Interviewer: The target is a thioredoxin family protein from Alkalibacillus: MSQTETLQSIEEVRAFVAENDHALLFISSQGCSVCSALWPRIQDELETYDNIALGYVDVDEVKEVSGEYLVFTAPITLVFQNQKEVMREDRFIRIEAFSEKMDLMLT

The starting binder is an antibody Fv: VH: DVQLKQSGPGLVQPSQSLSITCTVSGFSLSEHRIHWVRQSPGKGLEWLGVILINGNTRYNAAFISRLTISKDNSKSQVFFKMNSLQANDTGIYYCGRLGGYDGMDYWGQGTSVTVSS VL: DIQMTQTTSSLSASLGDRVTISCRASQDIIDNLNWYQQKPDGTVKLLIYYTDNLYSGVPSRFSGSGSGTDYSLTISNLEQEDIATYFCQQDFSRRKTFGGGTKLEIK

A model of the two together, with the target as the first chain:
């Protein structure tokens, strides 16, 4: 089971990325219907992996994320491997292709 | 170059098991998932399940109690087994590859299965 | 489960015509929609992936469009080889679902 955290400060976001060998950040905003549909689907796709941590960030609550991670739209999904960003997907994420890439990375 | 070739019986008695082997070439099962889909009279195309790169499976809930998908990467083979077949399981069963696209870009030739009443 | 509806089960058209096949999802699938062609001999081919991306080797007379819950496949300049059944399929959810198909005939 992947572990899910809601991150409420830039310090928590930095620690989350630093402390996990595989980390996914889902960056949402308030009133984003695509975000509301997409986040549960990403969690569902990754629930079977034990080696990735999932973090949720509301950019309206943690505004520093925009500048630090170069996030200018929502939703944005960032994947980190050993603290390095290796994948970045916007609202036009191709779910099955994304899932297959994650399967390859985490296997 | 990419091919998926299917084998297995075409006529099955009620309550018996269906076994299909999907042998792949031109790509590796360590890099691609294999999906299974059937087409039946009256219900059209139905997704049955998938075997992931790591060997885990996901099944359509309607079939989970009687469907097993497995693979042997070294033989380039994926194995489909469905138990307790009934007349409404008559149809054509396909394996297919998902290869970096959202859709199944290569399909096997299909295995026609008839469950005699 | 996400239901996919193709309300037109059969369609007759003349060579050279432009035809449009519709597909509706029971919920927003965020462009995760594919189109397949099944020939009378049972052969199935991918035509369009992710709403409007033409698969390699597919003639440019095929095109896809749509968003949200409503999607379409358009065939311009209909040819004899286009006699087939056309299926939409969503892959937004873990369980993939197909439309009932639209059989295209030449009158």
């Amino acid at each position: 089971m992947s572990q899910t955290e809601t991150l409420q400060s830039i310090e928590e976001v930095r620690a989350f990325v630093a402390e996990n060998d595989h980390a996914l950040l889902f960056i949402s905003s308030q009133g984003c219907s695509v975000c509301s549909a997409l986040w549960p689907r990403i969690q569902d796709e990754l629930e079977t992996y034990d080696n990735i941590a999932l973090g949720y960030v509301d950019v309206d609550e943690v505004k520093e994320v925009s500048g630090e991670y170069l996030v200018f739209t929502a939703p944005i999904t960032l994947v980190f491997q050993n603290q390095k960003e290796v994948m970045r997907e916007d609202r036009f994420i191709r779910i099955e292709a994304f899932s297959e890439k994650m399967d390859l990375m985490l296997t | 170059d990419v091919q998926l070739k299917q084998s297995g019986p075409g006529l099955v008695q009620p309550s018996q098991s269906l076994s299909i082997t999907c042998t792949v070439s031109g790509f590796s099962l360590s890099e691609h998932r294999i999906h299974w889909v059937r087409q039946s009279p009256g219900k059209g195309l139905e997704w049955l399940g998938v075997i992931l790169i790591n060997g885990n499976t996901r099944y359509n809930a309607a079939f989970i109690s009687r469907l097993t998908i497995s693979k042997d990467n070294s033989k380039s083979q994926v194995f489909f087994k469905m138990n307790s077949l009934q007349a409404n399981d008559t149809g054509i069963y396909y394996c297919g590859r998902l290869g970096g696209y959202d859709g199944m870009d290569y399909w096997g030739q299909g295995t026609s299965v008839t469950v005699s009443s | 489960d996400i239901q996919m509806t193709q309300t037109t089960s059969s369609l007759s058209a003349s060579l050279g015509d432009r035809v449009t096949i519709s597909c509706r999802a029971s919920q927003d699938i965020i462009d995760n929609l594919n189109w397949y062609q099944q020939k009378p001999d049972g052969t199935v081919k991918l035509l369009i992936y992710y709403t409007d991306n033409l698969y390699s080797g597919v003639p440019s007379r095929f095109s896809g469009s749509g968003s949200g819950t409503d999607y379409s496949l358009t065939i311009s300049n209909l040819e004899q080889e286009d006699i087939a059944t056309y299926f939409c399929q969503q892959d937004f959810s873990r369980r993939k679902t197909f439309g009932g198909g639209t059989k295209l005939e030449i009158k």

Where do they meet?

Designer: Mostly on the target's helices. VH faces an acidic stretch with E96, E100 and D103, while VL reaches V34, A37, R41 and the loop around F92. Binder residues always carry VH or VL and are numbered sequentially along each chain; unlabelled residues are the target's. All structures and binding effects are computed estimates, untested by experiment.

Interviewer: Would VH I53D with VH R58N change binding?

Designer: Yes, it is predicted to weaken. VH I53 rests against D103, L104 and T107; aspartate gives that up and puts a negative charge near E100. VH N58 also loses the arginine's salt bridge to E45, so either swap could be responsible.

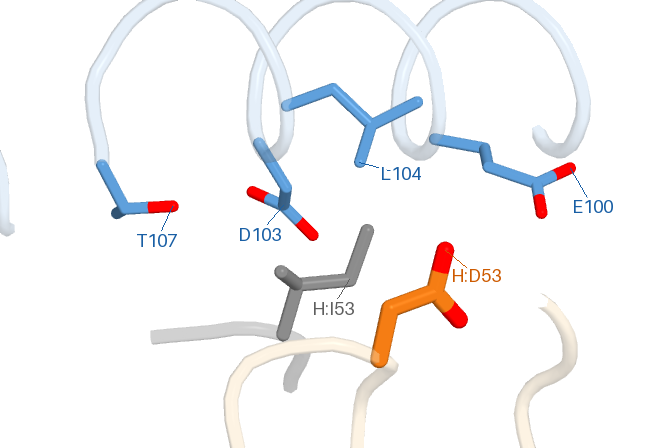
VH I53D near E100, D103, L104 and T107, with the old side chain gray, the new one orange and target residues blue. Only one of the repeated predictions is pictured each time, with dashes for its possible hydrogen bonds; the discussion ignores those that don't recur across predictions.

Interviewer: Does VH N54D with VL Y49V cost us anything?

Designer: Yes, predicted binding drops. VH D54 still touches T107, but may be unwelcome on this acidic surface. In the framework, VL V49 loses the tyrosine's faint contact with target R94.

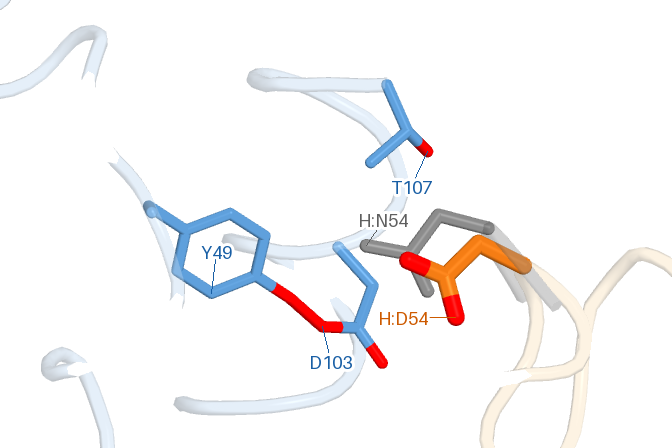
VH N54D beside target Y49, D103 and T107.

Interviewer: Good or bad for binding: VH L98N with VH G100Y?

Designer: Neither, as modelled. The leucine's packing against E96 and E100 fades with asparagine, and the new tyrosine only grazes E100. That packing seems dispensable here, though the parent sequence, our running best, stays unchanged.

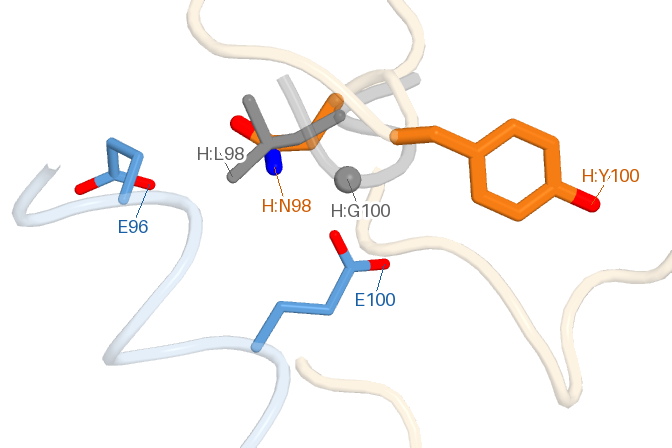
VH L98N and VH G100Y with target E96 and E100.

Interviewer: Would the Fv bind differently with VH R33L and VL R94K?

Designer: Yes, more weakly in the prediction. VH R33 forms salt bridges with E96 and D103 and hydrogen bonds with S99, which leucine cannot do. VL K94 keeps a bond to the D44 backbone but loses the bridges to D44 and E47.

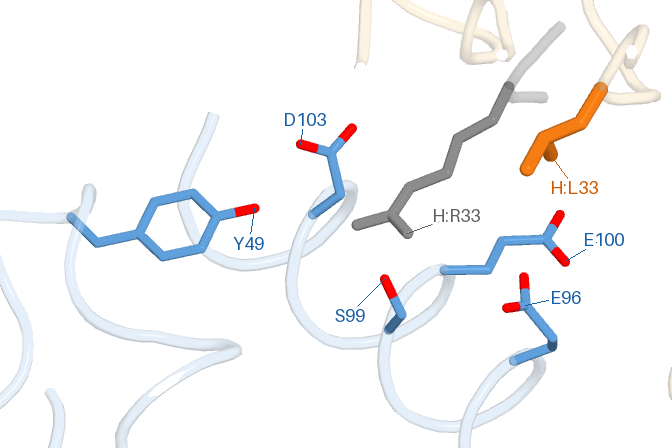
VH R33L among target Y49, E96, S99, E100 and D103.

Interviewer: Is there a cost to VH G99V with VL Y50W?

Designer: Yes, a loss of binding is expected. Tryptophan still lies against target F92 and R94, but the tyrosine's hydrogen bond to the F92 backbone disappears. VH V99 finds no lasting contact in return.

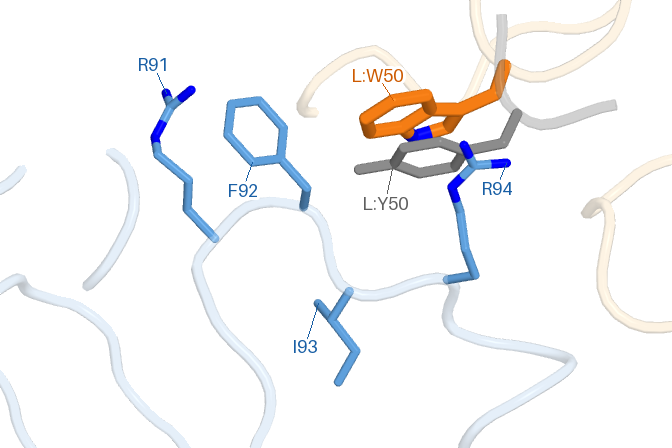
VL Y50W by target R91, F92, I93 and R94.

Interviewer: Is VH H32Q with VH D102F good or bad?

Designer: Neither; computed binding is similar. VH Q32 skims E100 as histidine does, and VH F102 drops the contact with target R94. Neighboring backbone bonds form to R94 and A97 while VL N32 releases I95, perhaps an even trade.

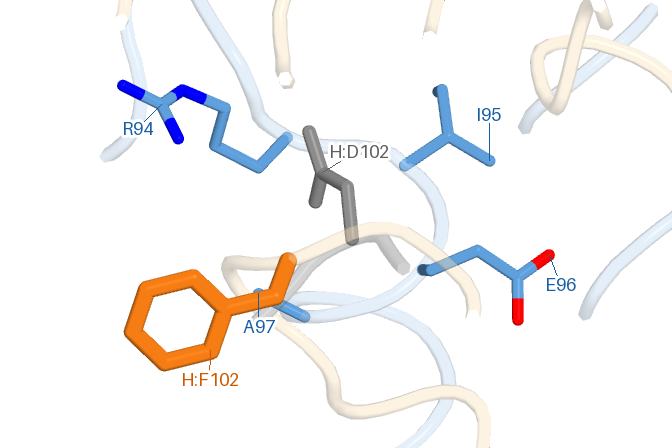
VH D102F with target R94, I95, E96 and A97.

Interviewer: Would VL I30T with VL D91S make a difference?

Designer: Yes, modelled binding is weaker. Both smaller side chains lose their partners: V34 for VL I30, and E96 for VL D91. Lost packing is a plausible cause, though VH R33 also loses its bonds to S99.

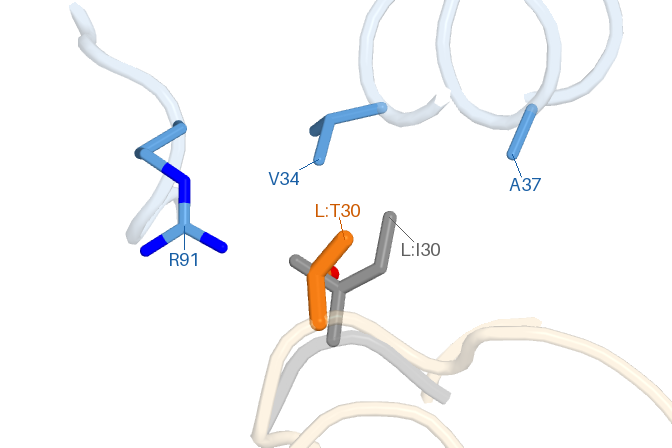
VL I30T near target V34, A37 and R91.

Interviewer: Do we sacrifice anything with VH E31M and VL F92W?

Designer: No, predicted binding holds. Methionine settles against L104, and the larger VL ring adds L38 to its contacts with A37, R41 and I95. The extra packing brings no clear gain, so the pair is not kept.

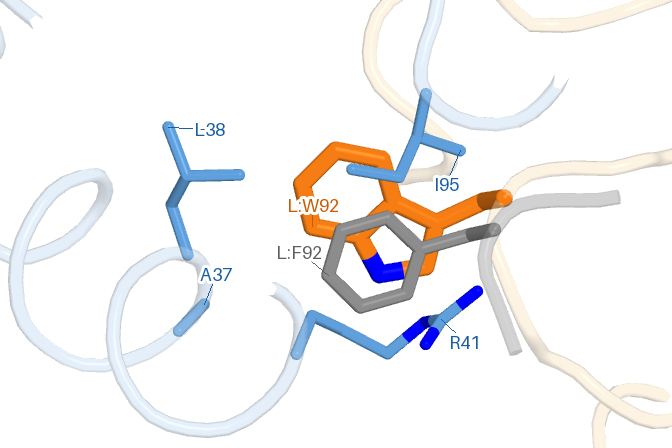
VL F92W with target A37, L38, R41 and I95.

Interviewer: Good or bad: VL D31Q with VL F92W?

Designer: Good, by prediction, and this becomes the parent sequence. VL Q31 packs against target F92, which aspartate hardly reaches, and tryptophan again adds L38, though without I95. A longer, neutral side chain may suit target F92 better, but the tryptophan has a different companion swap in each step, so neither change is isolated.

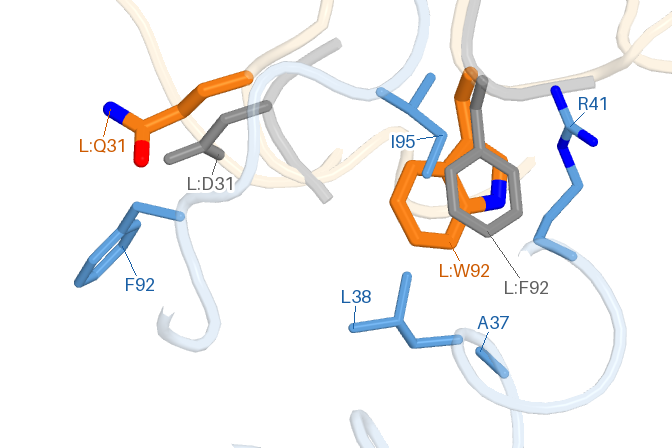
VL F92W and VL D31Q with target A37, L38, R41, F92 and I95.

Interviewer: Would VH I53N with VL S93Q bind differently from that parent sequence?

Designer: Yes, it is expected to bind less well. VH N53 keeps D103 but loses L104 and T107, while VL Q93, like serine, only brushes R41. Along with the earlier aspartate, this suggests VH position 53 prefers a nonpolar side chain.

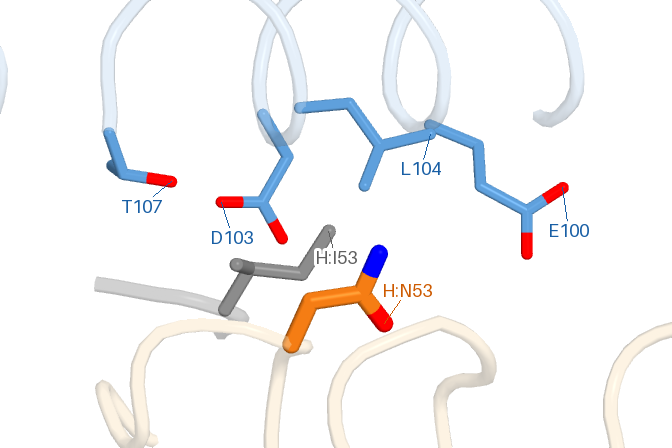
VH I53N near target E100, D103, L104 and T107.

Interviewer: Does VH G100D with VL W92K cost binding?

Designer: Yes, the predicted loss is large. Lysine keeps the backbone bond to R41 but none of the ring's packing on A37, L38 and R41. VH D100 scarcely meets A97. Each new charge may also sit poorly near like charges on the target.

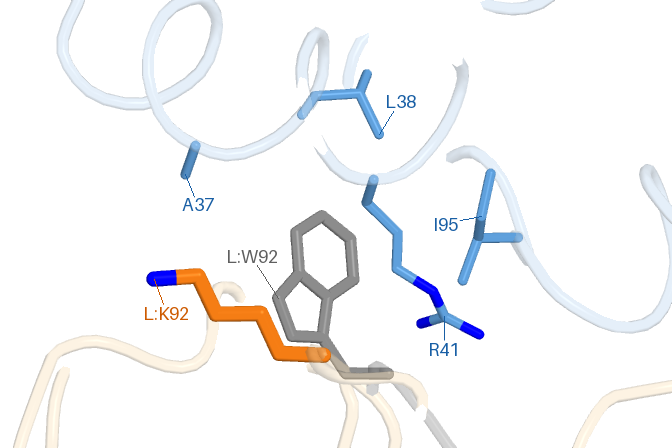
VL W92K beside target A37, L38, R41 and I95.

Interviewer: Good or bad: VH H35A with VL W92L?

Designer: Very bad for predicted binding. The swaps remove a histidine at the edge of E96 and the ring covering A37, L38 and R41. No reliable bound arrangement emerges, so new contacts cannot explain the result.

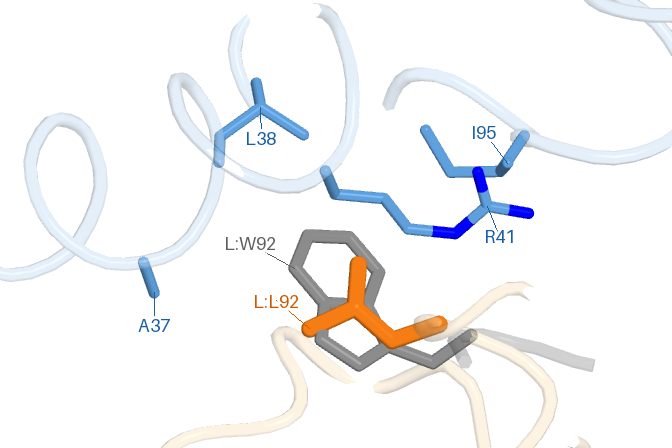
VL W92L with target A37, L38, R41 and I95.

Interviewer: Would VH L52R with VL R94P alter binding?

Designer: Yes, it is predicted to strengthen, and both swaps enter the parent sequence. Where leucine hardly engages, VH R52 bridges to E45 and D103 and hydrogen-bonds to S99. VL P94 gives up the bridges to D44 and E47 and leans on R41. A positive charge between acids plausibly helps, but the gain belongs to the pair.

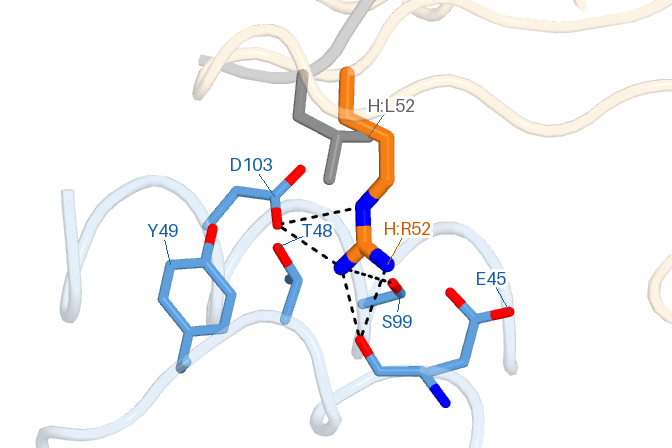
VH L52R among target E45, T48, Y49, S99 and D103.

Interviewer: Is there a price for VH E31S with VH R33A?

Designer: Yes, computed binding falls steeply. VH position 31 stays peripheral, but alanine loses the arginine's bridges to E45, E96 and D103 and its bonds to S99. That network is the likelier cause, consistent with the earlier leucine swap.

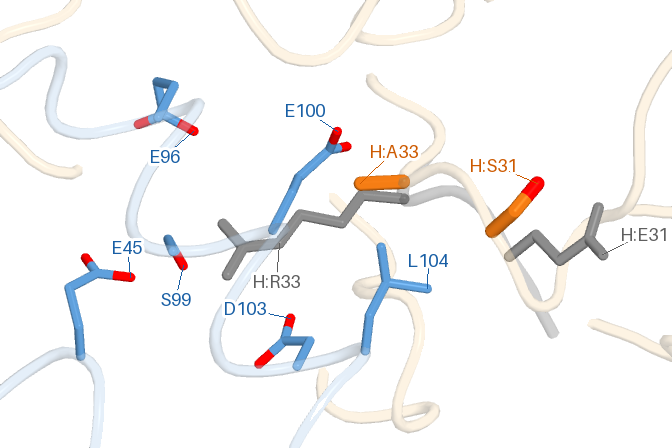
VH R33A and VH E31S with target E45, E96, S99, E100, D103 and L104.

Interviewer: Is VH G99P with VH G103E good or bad?

Designer: Very good in the prediction, and both are carried forward. VH P99 trades glycine's faint touch on E100 for a backbone bond to target R94. VH E103 just reaches that arginine, where glycine has no contact. Elsewhere, VH H32 bonds to E100 and VH H35 to E96. Proline may hold the loop in a useful shape, and glutamate may add attraction.

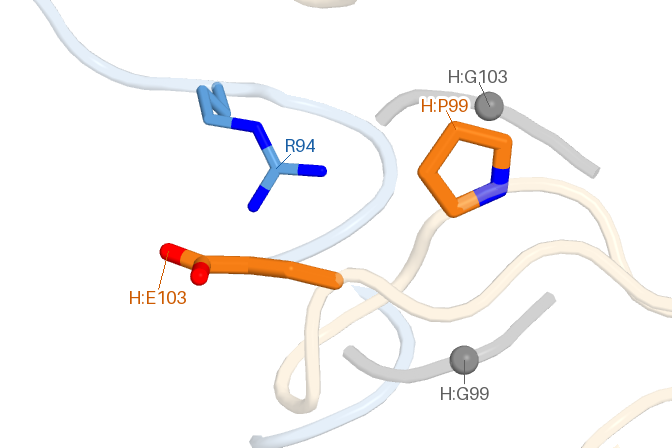
VH G99P and VH G103E near target R94, with the old binder laid onto the new pose.

Interviewer: Would VH P99K with VL D91F bind any differently?

Designer: Yes, far more weakly, as modelled. Lysine loses the backbone bond to target R94, and VL F91 exchanges packing on E96 for a backbone bond to R41. The Fv shifts and VH R52 loses its bonds to S99 and D103, so the damage appears to spread beyond the swaps.

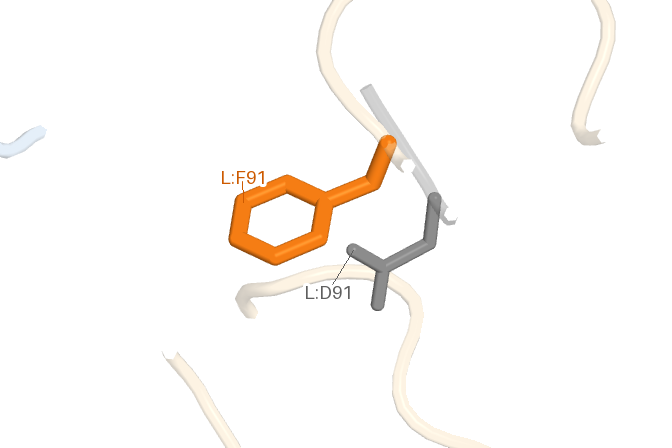
VL D91F, with the old binder laid onto the new pose.

Interviewer: Which design comes out best?

Designer: The one with VH L52R, VH G99P, VH G103E, VL D31Q, VL F92W and VL R94P: VH: DVQLKQSGPGLVQPSQSLSITCTVSGFSLSEHRIHWVRQSPGKGLEWLGVIRINGNTRYNAAFISRLTISKDNSKSQVFFKMNSLQANDTGIYYCGRLPGYDEMDYWGQGTSVTVSS VL: DIQMTQTTSSLSASLGDRVTISCRASQDIIQNLNWYQQKPDGTVKLLIYYTDNLYSGVPSRFSGSGSGTDYSLTISNLEQEDIATYFCQQDWSPRKTFGGGTKLEIK

It is predicted to bind far better than the start, with a confidently modelled interface.

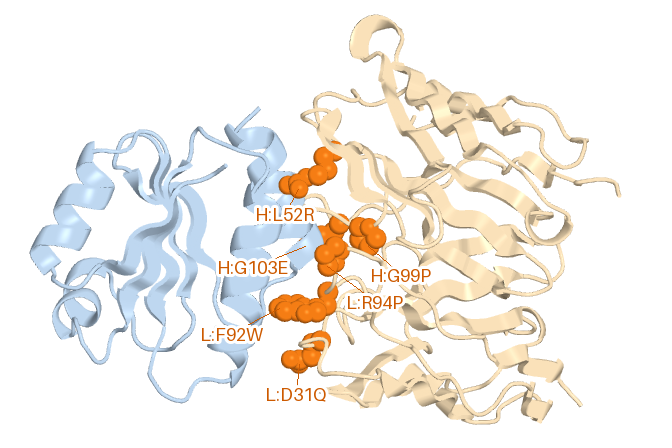
The final complex, with the target pale blue, the binder pale orange and changed side chains as orange spheres.

Interviewer: So what does this target want from a binder?

Designer: The predictions favor arginines at VH 33 and 52 against the acidic surface around S99, and nonpolar side chains at VH 53 for L104 and VL 30 for V34. They favor an aromatic ring at VL 92 over A37 and R41, tyrosine at VL 50 and glutamine at VL 31 near target F92, and VH P99 together with VH E103 by target R94. They argue against stripping VH R33, making VH 53 polar, putting lysine or leucine at VL 92, or putting valine or lysine at VH 99. Since the swaps come in pairs, each single-position preference remains an inference.